# Minibinder design against a pentapeptide repeat protein

The target was a pentapeptide repeat-containing protein from a Bacteroidales bacterium.

Target sequence: MIEDQKISNIDFRGQALEDEYNNCTFINCNFSEMQIKEVVFEDCKFELCNFSLAKMDAFWRDVQFKECKLTGANFTKINPFSTFSFEQSNLQYAIFVKTKLKNTKFITCNLQEADFTQTDLTMAQFNNCDLQRTIFSNTNLEKADLTTSHNYIIDPNNNTIRKARFSKYGLSGLLLSFGIIIEDVD

Starting binder sequence: SEELEELIKELEEYLEAFVEYMKWLIIKYKDAKINKPERAEKYRQNMISAIKSLIDFLEEMAEKFEALQ

Folding the sequences together gives this model.
Amino acid sequence: MIEDQKISNIDFRGQALEDEYNNCTFINCNFSEMQIKEVVFEDCKFELCNFSLAKMDAFWRDVQFKECKLTGANFTKINPFSTFSFEQSNLQYAIFVKTKLKNTKFITCNLQEADFTQTDLTMAQFNNCDLQRTIFSNTNLEKADLTTSHNYIIDPNNNTIRKARFSKYGLSGLLLSFGIIIEDVD
Amino acid sequence: SEELEELIKELEEYLEAFVEYMKWLIIKYKDAKINKPERAEKYRQNMISAIKSLIDFLEEMAEKFEALQ
Repeated sequence: MIEDQKISNIDFRGQALEDEYNNCTFINCNFSEMQIKEVVFEDCKFELCNFSLAKMDAFWRDVQFKECKLTGANFTKINPFSTFSFEQSNLQYAIFVKTKLKNTKFITCNLQEADFTQTDLTMAQFNNCDLQRTIFSNTNLEKADLTTSHNYIIDPNNNTIRKARFSKYGLSGLLLSFGIIIEDVD
Repeated sequence: SEELEELIKELEEYLEAFVEYMKWLIIKYKDAKINKPERAEKYRQNMISAIKSLIDFLEEMAEKFEALQ
């Protein structure tokens, strides 16, 4: 177990991870394309790290990602008691299918084409996120907050949106799945 | 059926993850009571929360199994 360390500028590809990291900060580290498994990260922060195409098959407890590249990262085999927050991170194409992400915060993230199929996002917060072509299918968004996020298309008949919060400027995103044409006429 | 096999797999994987998490929490709690008493309450609350999540999950699974009849 490694605890209370700042770990900077390490390329972890091809290296063995310890079995647990506690209260560690990883700065500018490369985990891209790795299968990250058989490890616990508790109270860890990842800043400026590269997780592109990584398989996130670990136990992530109270983990923060800030300014990370998570493009195409696969979260489908995380321990279901994992908890995260994401800030200023690129999650384009990230895969969250069938994961449990209650109360998860996404702050100023690129979530374009991320896949939340069958994901539990109850009470999740999408603060100033880009949700263009983000997949919401059989997704639980009950009490989720999307008031400051953009470009989403969410079919109310195919997702749970009870008590979810939207700004009035984004409401068209709940209707476009019907195939309507929205025109800007004054 | 394929649907039944998938439900059994989902149940098995969740229970395994729950047991793994609880064992980890028990270790963390025992250590924290001795070495970091202020953190012990965090781990105790996490045990409670995990048990509540298990109850919710089992209720969902019971409904899914029942629907296959």

All structures and binding outcomes were predicted by computation, and none was confirmed by measurement.

## Round 1

With p.Asn46Gln and p.Ser53Asn, predicted affinity was lower than that of the starting design, which remained the baseline. In the binder's second helix, Gln46 only grazed target Arg61 and Asp62, where asparagine had grazed Arg61. Asn53 lost serine's faint contact with target Phe81. Binder Arg39 also lost its salt bridges to target Glu42 and Asp43, which may have mattered more.

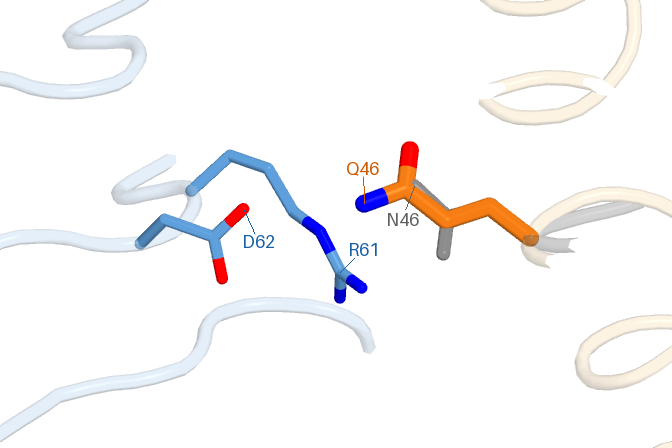
The p.Asn46Gln change near target Arg61 and Asp62, with the old side chain gray, the new one orange and target residues blue. Here and below, any dashes link polar atoms that lie close in one sampled model; the description keeps to bonds found in a majority of the models.

## Round 2

The changes p.Phe18Gln and p.Arg39Tyr had a strongly unfavorable predicted effect, and no reliable complex emerged. In the baseline, first-helix Phe18 lay against target Phe81, while Arg39 paired with target Glu42 and Asp43. Removing either the nonpolar ring or the positive charge could have been responsible.

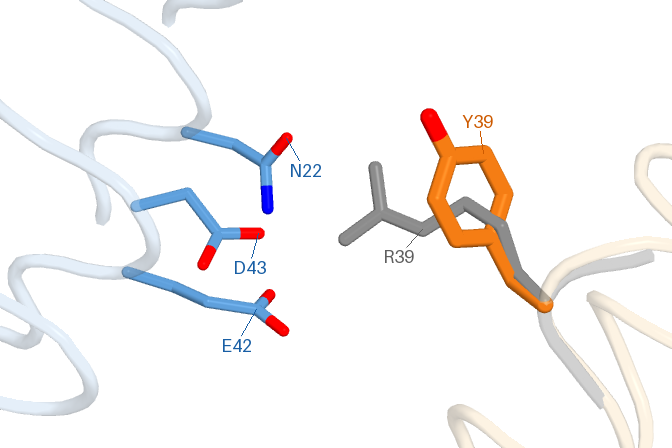
The p.Arg39Tyr change, overlaid on the earlier design's pose, with target Asn22, Glu42 and Asp43.

## Round 3

The binder carrying p.Lys42Glu and p.Tyr43Met was predicted to fall far short of the baseline and could not be placed with confidence. Its second-helix Lys42 had formed salt bridges with target Glu42, Asp43 and Asp62, an acidic cluster likely to repel glutamate. Methionine also lacked the ring and hydroxyl with which binder Tyr43 had rested on and hydrogen-bonded to target Glu42.

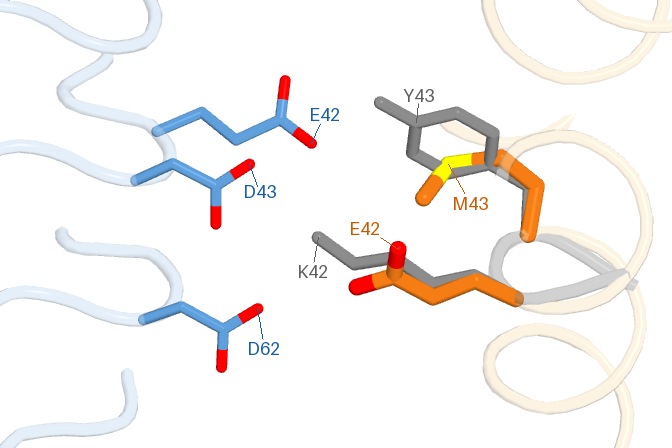
The p.Lys42Glu and p.Tyr43Met changes, overlaid on the earlier design's pose, with target Glu42, Asp43 and Asp62.

## Round 4

Introducing p.Arg39Lys and p.Ser53Ala raised predicted affinity, and this variant became the baseline. Binder Lys39 kept the salt bridge to target Asp43 but not arginine's bridge to Glu42. Ala53, like serine, only brushed target Phe81. These contacts did not explain the gain, although alanine generally stabilizes a helix better than serine.

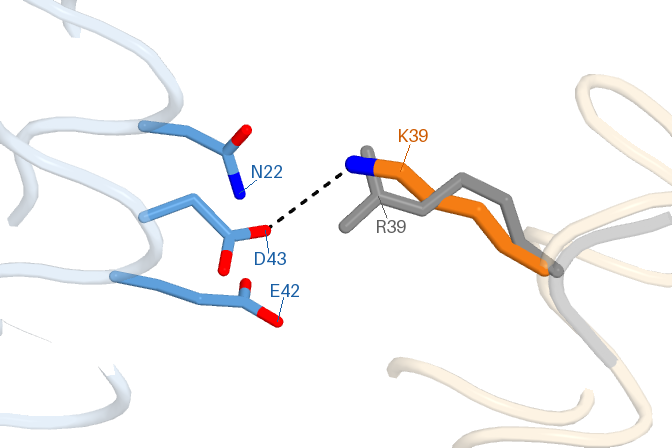
The p.Arg39Lys change with target Asn22, Glu42 and Asp43.

## Round 5

Together, p.Glu16Gln and p.Tyr21Phe made for a better predicted binder and were carried forward. Neither residue at binder position 16 had a lasting target contact. In the first helix, Phe21 kept tyrosine's packing against target Phe59, Arg61 and Phe81 but gave up its hydrogen bond to Arg61. Binder Asn46 now hydrogen-bonded to that arginine, suggesting that the ring mattered more than the hydroxyl.

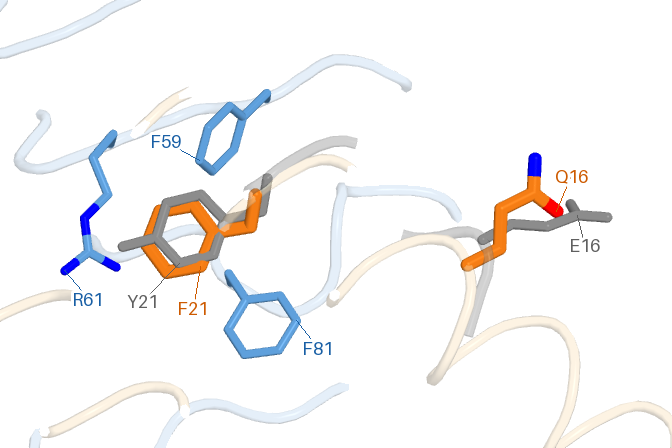
The p.Tyr21Phe and p.Glu16Gln changes with target Phe59, Arg61 and Phe81.

## Round 6

With p.Phe18Tyr and p.Phe21Trp, computed binding worsened sharply. Binder Tyr18 still met target Phe81, and Trp21 still met Phe59, Arg61 and Phe81. However, binder Tyr14 left target Pro80, Asn46 lost its bond to target Arg61, and Lys39 traded its bridge with target Asp43 for a hydrogen bond to Asn22. The bulkier side chains may have shifted the binder.

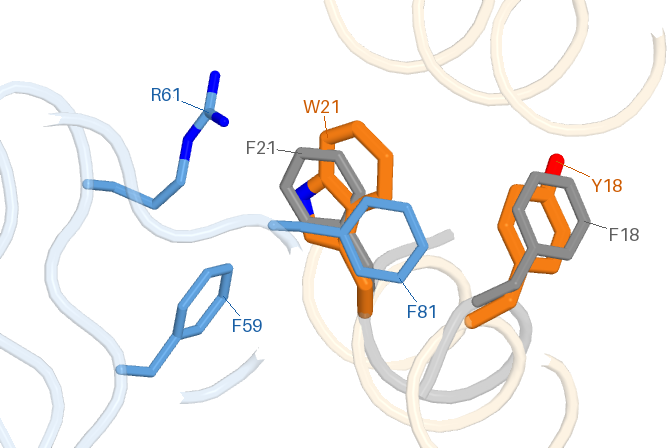
The p.Phe21Trp and p.Phe18Tyr changes with target Phe59, Arg61 and Phe81.

## Round 7

The variant with p.Ala17Glu and p.Lys36Asn had much lower predicted affinity than the baseline. First-helix Ala17 had nestled against target Pro80 and Phe81, whereas glutamate met only Pro80, perhaps because a charged group suited this nonpolar spot poorly. In the binder's loop, Asn36 lost lysine's salt bridge to target Glu3. Binder Lys42 also parted from target Glu42, and binder Phe57 from target Lys100.

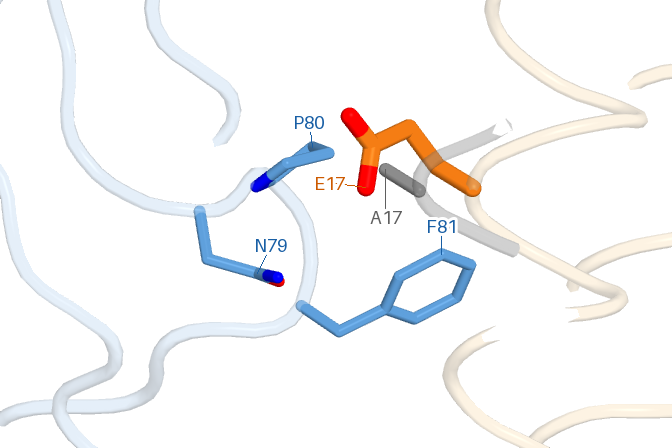
The p.Ala17Glu change with target Asn79, Pro80 and Phe81.

## Round 8

The predicted effect of p.Lys42Val and p.Tyr43Leu was very unfavorable, with no dependable binding pose. These nonpolar side chains could supply neither lysine's salt bridges to target Glu42, Asp43 and Asp62 nor tyrosine's hydrogen bond to Glu42. Together with round 3, this suggested that merely avoiding repulsion there was not enough.

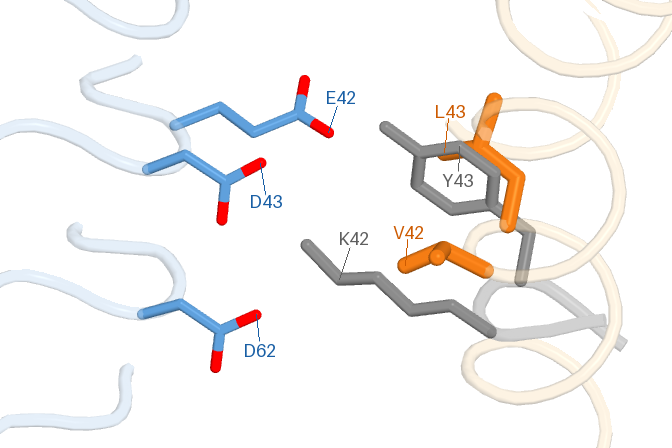
The p.Lys42Val and p.Tyr43Leu changes with target Glu42, Asp43 and Asp62.

## Round 9

A binder carrying p.Tyr14Val and p.Lys39Tyr greatly underperformed the baseline in predicted binding. First-helix Tyr14 had lain against target Pro80, Phe81 and Lys100, which the shorter valine hardly reached. Uncharged Tyr39 lost the bridge to target Asp43 and found no steady partner. Binder Trp24 also left target Phe59, and Asn46 lost its bond to target Arg61, so the loosening seemed widespread.

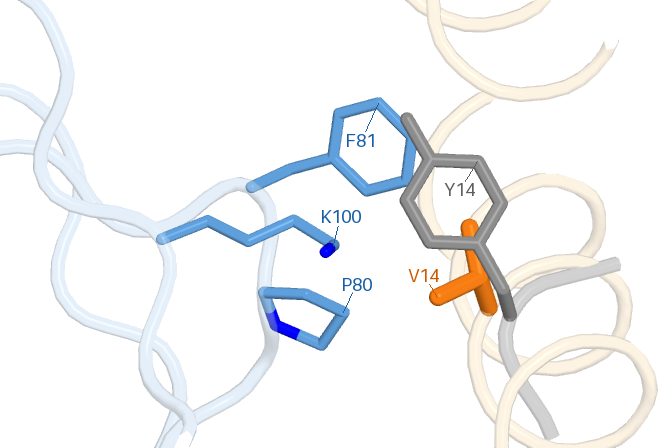
The p.Tyr14Val change with target Pro80, Phe81 and Lys100.

## Round 10

Introducing p.Ala17Ser and p.Phe57Ile lowered predicted affinity. Binder Ser17 kept alanine's contact with target Pro80 but not with Phe81, as glutamate had done. In the second helix, Phe57 had rested against target Lys100, while isoleucine scarcely touched it. A broad ring probably covered the lysine's hydrocarbon stem better.

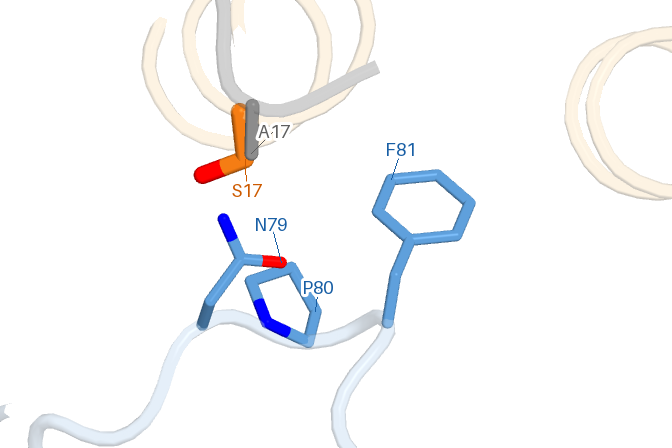
The p.Ala17Ser change with target Asn79, Pro80 and Phe81.

## Round 11

The pair p.Phe21Gln and p.Phe57Lys made for a far worse predicted binder, whose position on the target was uncertain. Glutamine removed the ring that had sat among target Phe59, Arg61 and Phe81. Lysine replaced the ring beside target Lys100 with a like charge. Lost packing, repulsion or both could have accounted for the result.

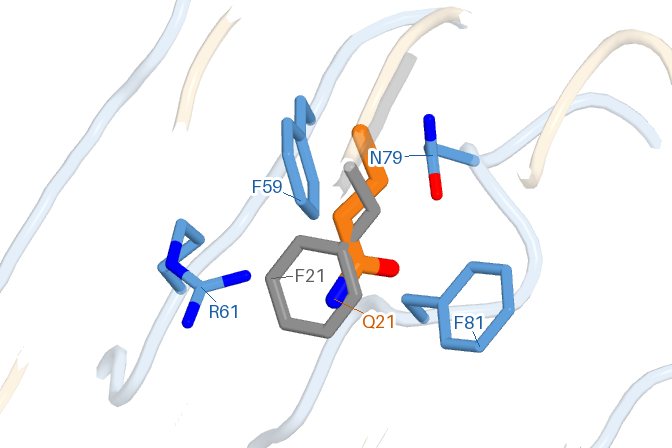
The p.Phe21Gln change with target Phe59, Arg61, Asn79 and Phe81.

## Round 12

Modelled binding deteriorated greatly with p.Trp24Tyr and p.Asn46Gly. First-helix Trp24 had spanned target strand residues Val40, Glu42, Phe59 and Arg61. The smaller tyrosine stayed on Val40 and Glu42 and hydrogen-bonded to Glu20 and Glu42, but no longer covered Phe59 or Arg61. Binder Gly46 lost asparagine's hydrogen bond to Arg61. The bridges from binder Lys28 to target Glu42 and binder Lys39 to target Asp43 also disappeared. The new hydrogen bonds apparently could not offset these losses.

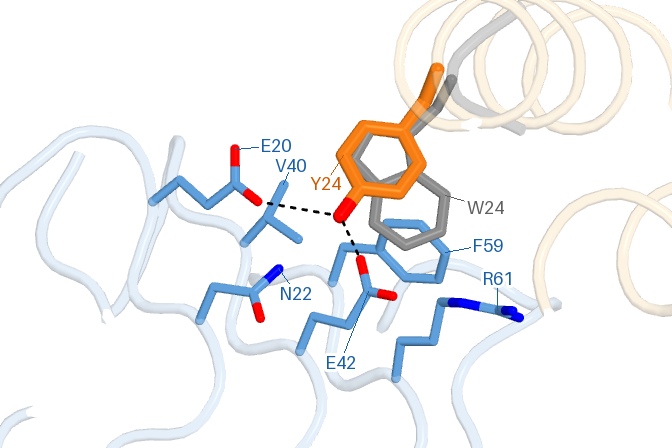
The p.Trp24Tyr change with target Glu20, Asn22, Val40, Glu42, Phe59 and Arg61.

## Round 13

With p.Ala17Glu and p.Phe21Tyr, predicted affinity was far below the baseline's. Binder Glu17 hydrogen-bonded to target Asn79 and stayed on Pro80, but lost Phe81. Tyr21 kept target Phe59 and Phe81 and exchanged packing against Arg61 for a hydrogen bond. As in round 7, binder Phe57 left target Lys100. Since earlier baselines had accommodated Tyr21, glutamate was the likelier main cause.

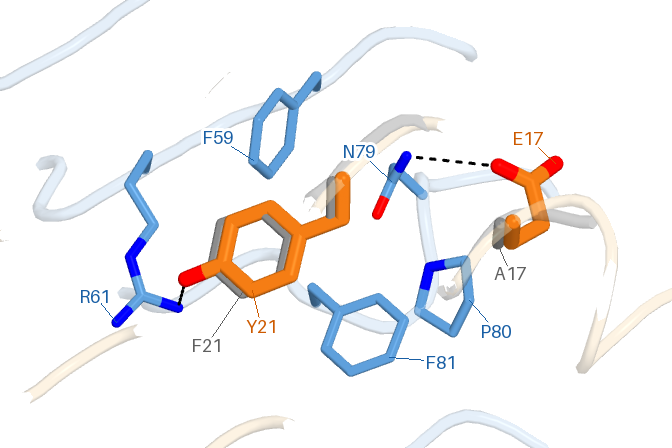
The p.Phe21Tyr and p.Ala17Glu changes with target Phe59, Arg61, Asn79, Pro80 and Phe81.

## Round 14

The changes p.Phe18Tyr and p.Lys39Asp were highly unfavorable for predicted binding. Binder Asp39 lost lysine's bridge to target Asp43, whose charge probably repelled it, and binder Lys42 lost its bridge to target Asp62. Tyr18 kept the contact with target Phe81, but binder Tyr14 again left target Pro80, as in round 6. The added hydroxyl may have disturbed that neighboring packing.

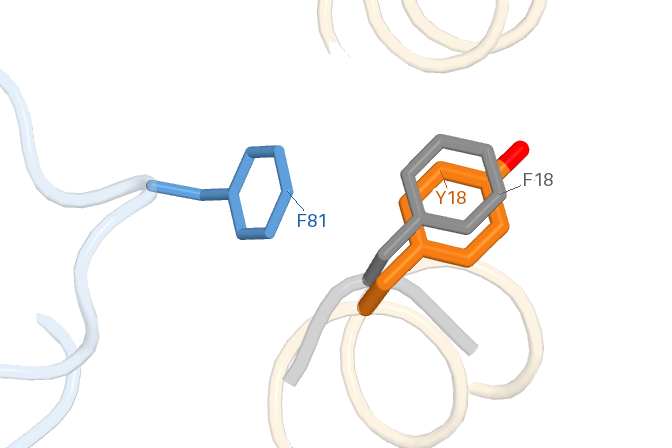
The p.Phe18Tyr change with target Phe81.

## Round 15

The binder carrying p.Asn46Asp and p.Ala50Gly outperformed the baseline in predicted binding and replaced it. Its Asp46 turned the hydrogen bond with target Arg61 into a salt bridge. Second-helix Gly50, like alanine, only skimmed target Phe81. The new charge pair plausibly outweighed the closeness of Asp46 to like-charged target Asp62 and the loss of binder Lys42's bridges to target Glu42 and Asp43, though neither change was tried alone.

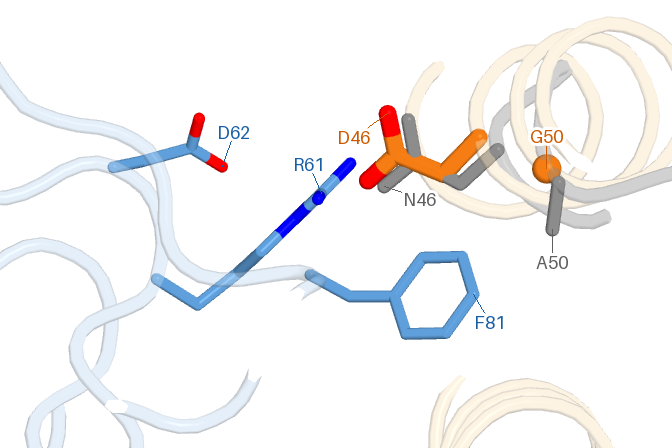
The p.Asn46Asp and p.Ala50Gly changes with target Arg61, Asp62 and Phe81.

## Final design

The best design came from round 15 and carried p.Glu16Gln, p.Tyr21Phe, p.Arg39Lys, p.Asn46Asp, p.Ala50Gly and p.Ser53Ala. It was predicted to bind far better than the starting design, with a confidently modelled interface.

Final binder sequence: SEELEELIKELEEYLQAFVEFMKWLIIKYKDAKINKPEKAEKYRQDMISGIKALIDFLEEMAEKFEALQ

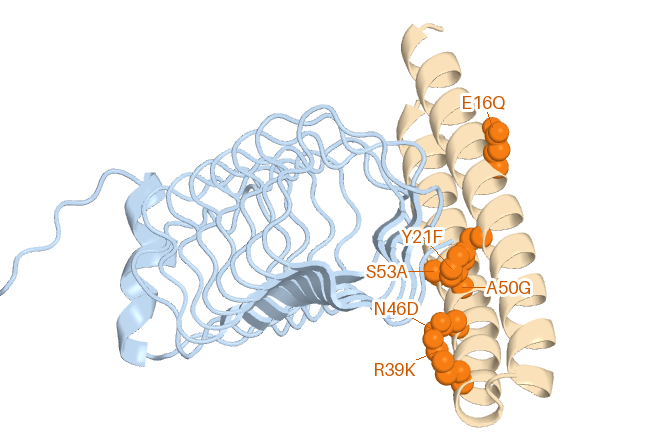
The whole final complex, with the target pale blue, the binder pale orange and side chains that differ from the start as orange spheres.

## What the predictions favored

Because changes came in pairs, the preferences at individual positions were inferences.

On the binder's first helix, the predictions favored closely fitted aromatic rings. Tyr14 and Phe18 covered the target loop around Pro80 and Phe81, with small, nonpolar Ala17 alongside. Phe21 lay against target Phe59, Arg61 and Phe81, and the broad Trp24 reached across the strands from Val40 to Arg61. On the second helix, Phe57 covered target Lys100.

Around this packing, they favored complementary charges. Binder Lys28 paired with target Glu20 and Glu42, Lys36 with Glu3, Lys39 with Asp43, and Lys42 with Asp62, while binder Tyr43 hydrogen-bonded to target Glu42. Binder Asp46, Asp56 and Glu60 met target Arg61, Lys102 and Lys100, respectively, although the last two pairings were never tested by a change.

The predictions argued against acidic or uncharged residues at binder positions 39 and 42, polar or charged ones at 17, and the loss of a ring at 14, 18, 21, 43 or 57. Keeping a ring was no guarantee either, since variants with Tyr18, Trp21 or Tyr24 were all predicted to bind much more weakly.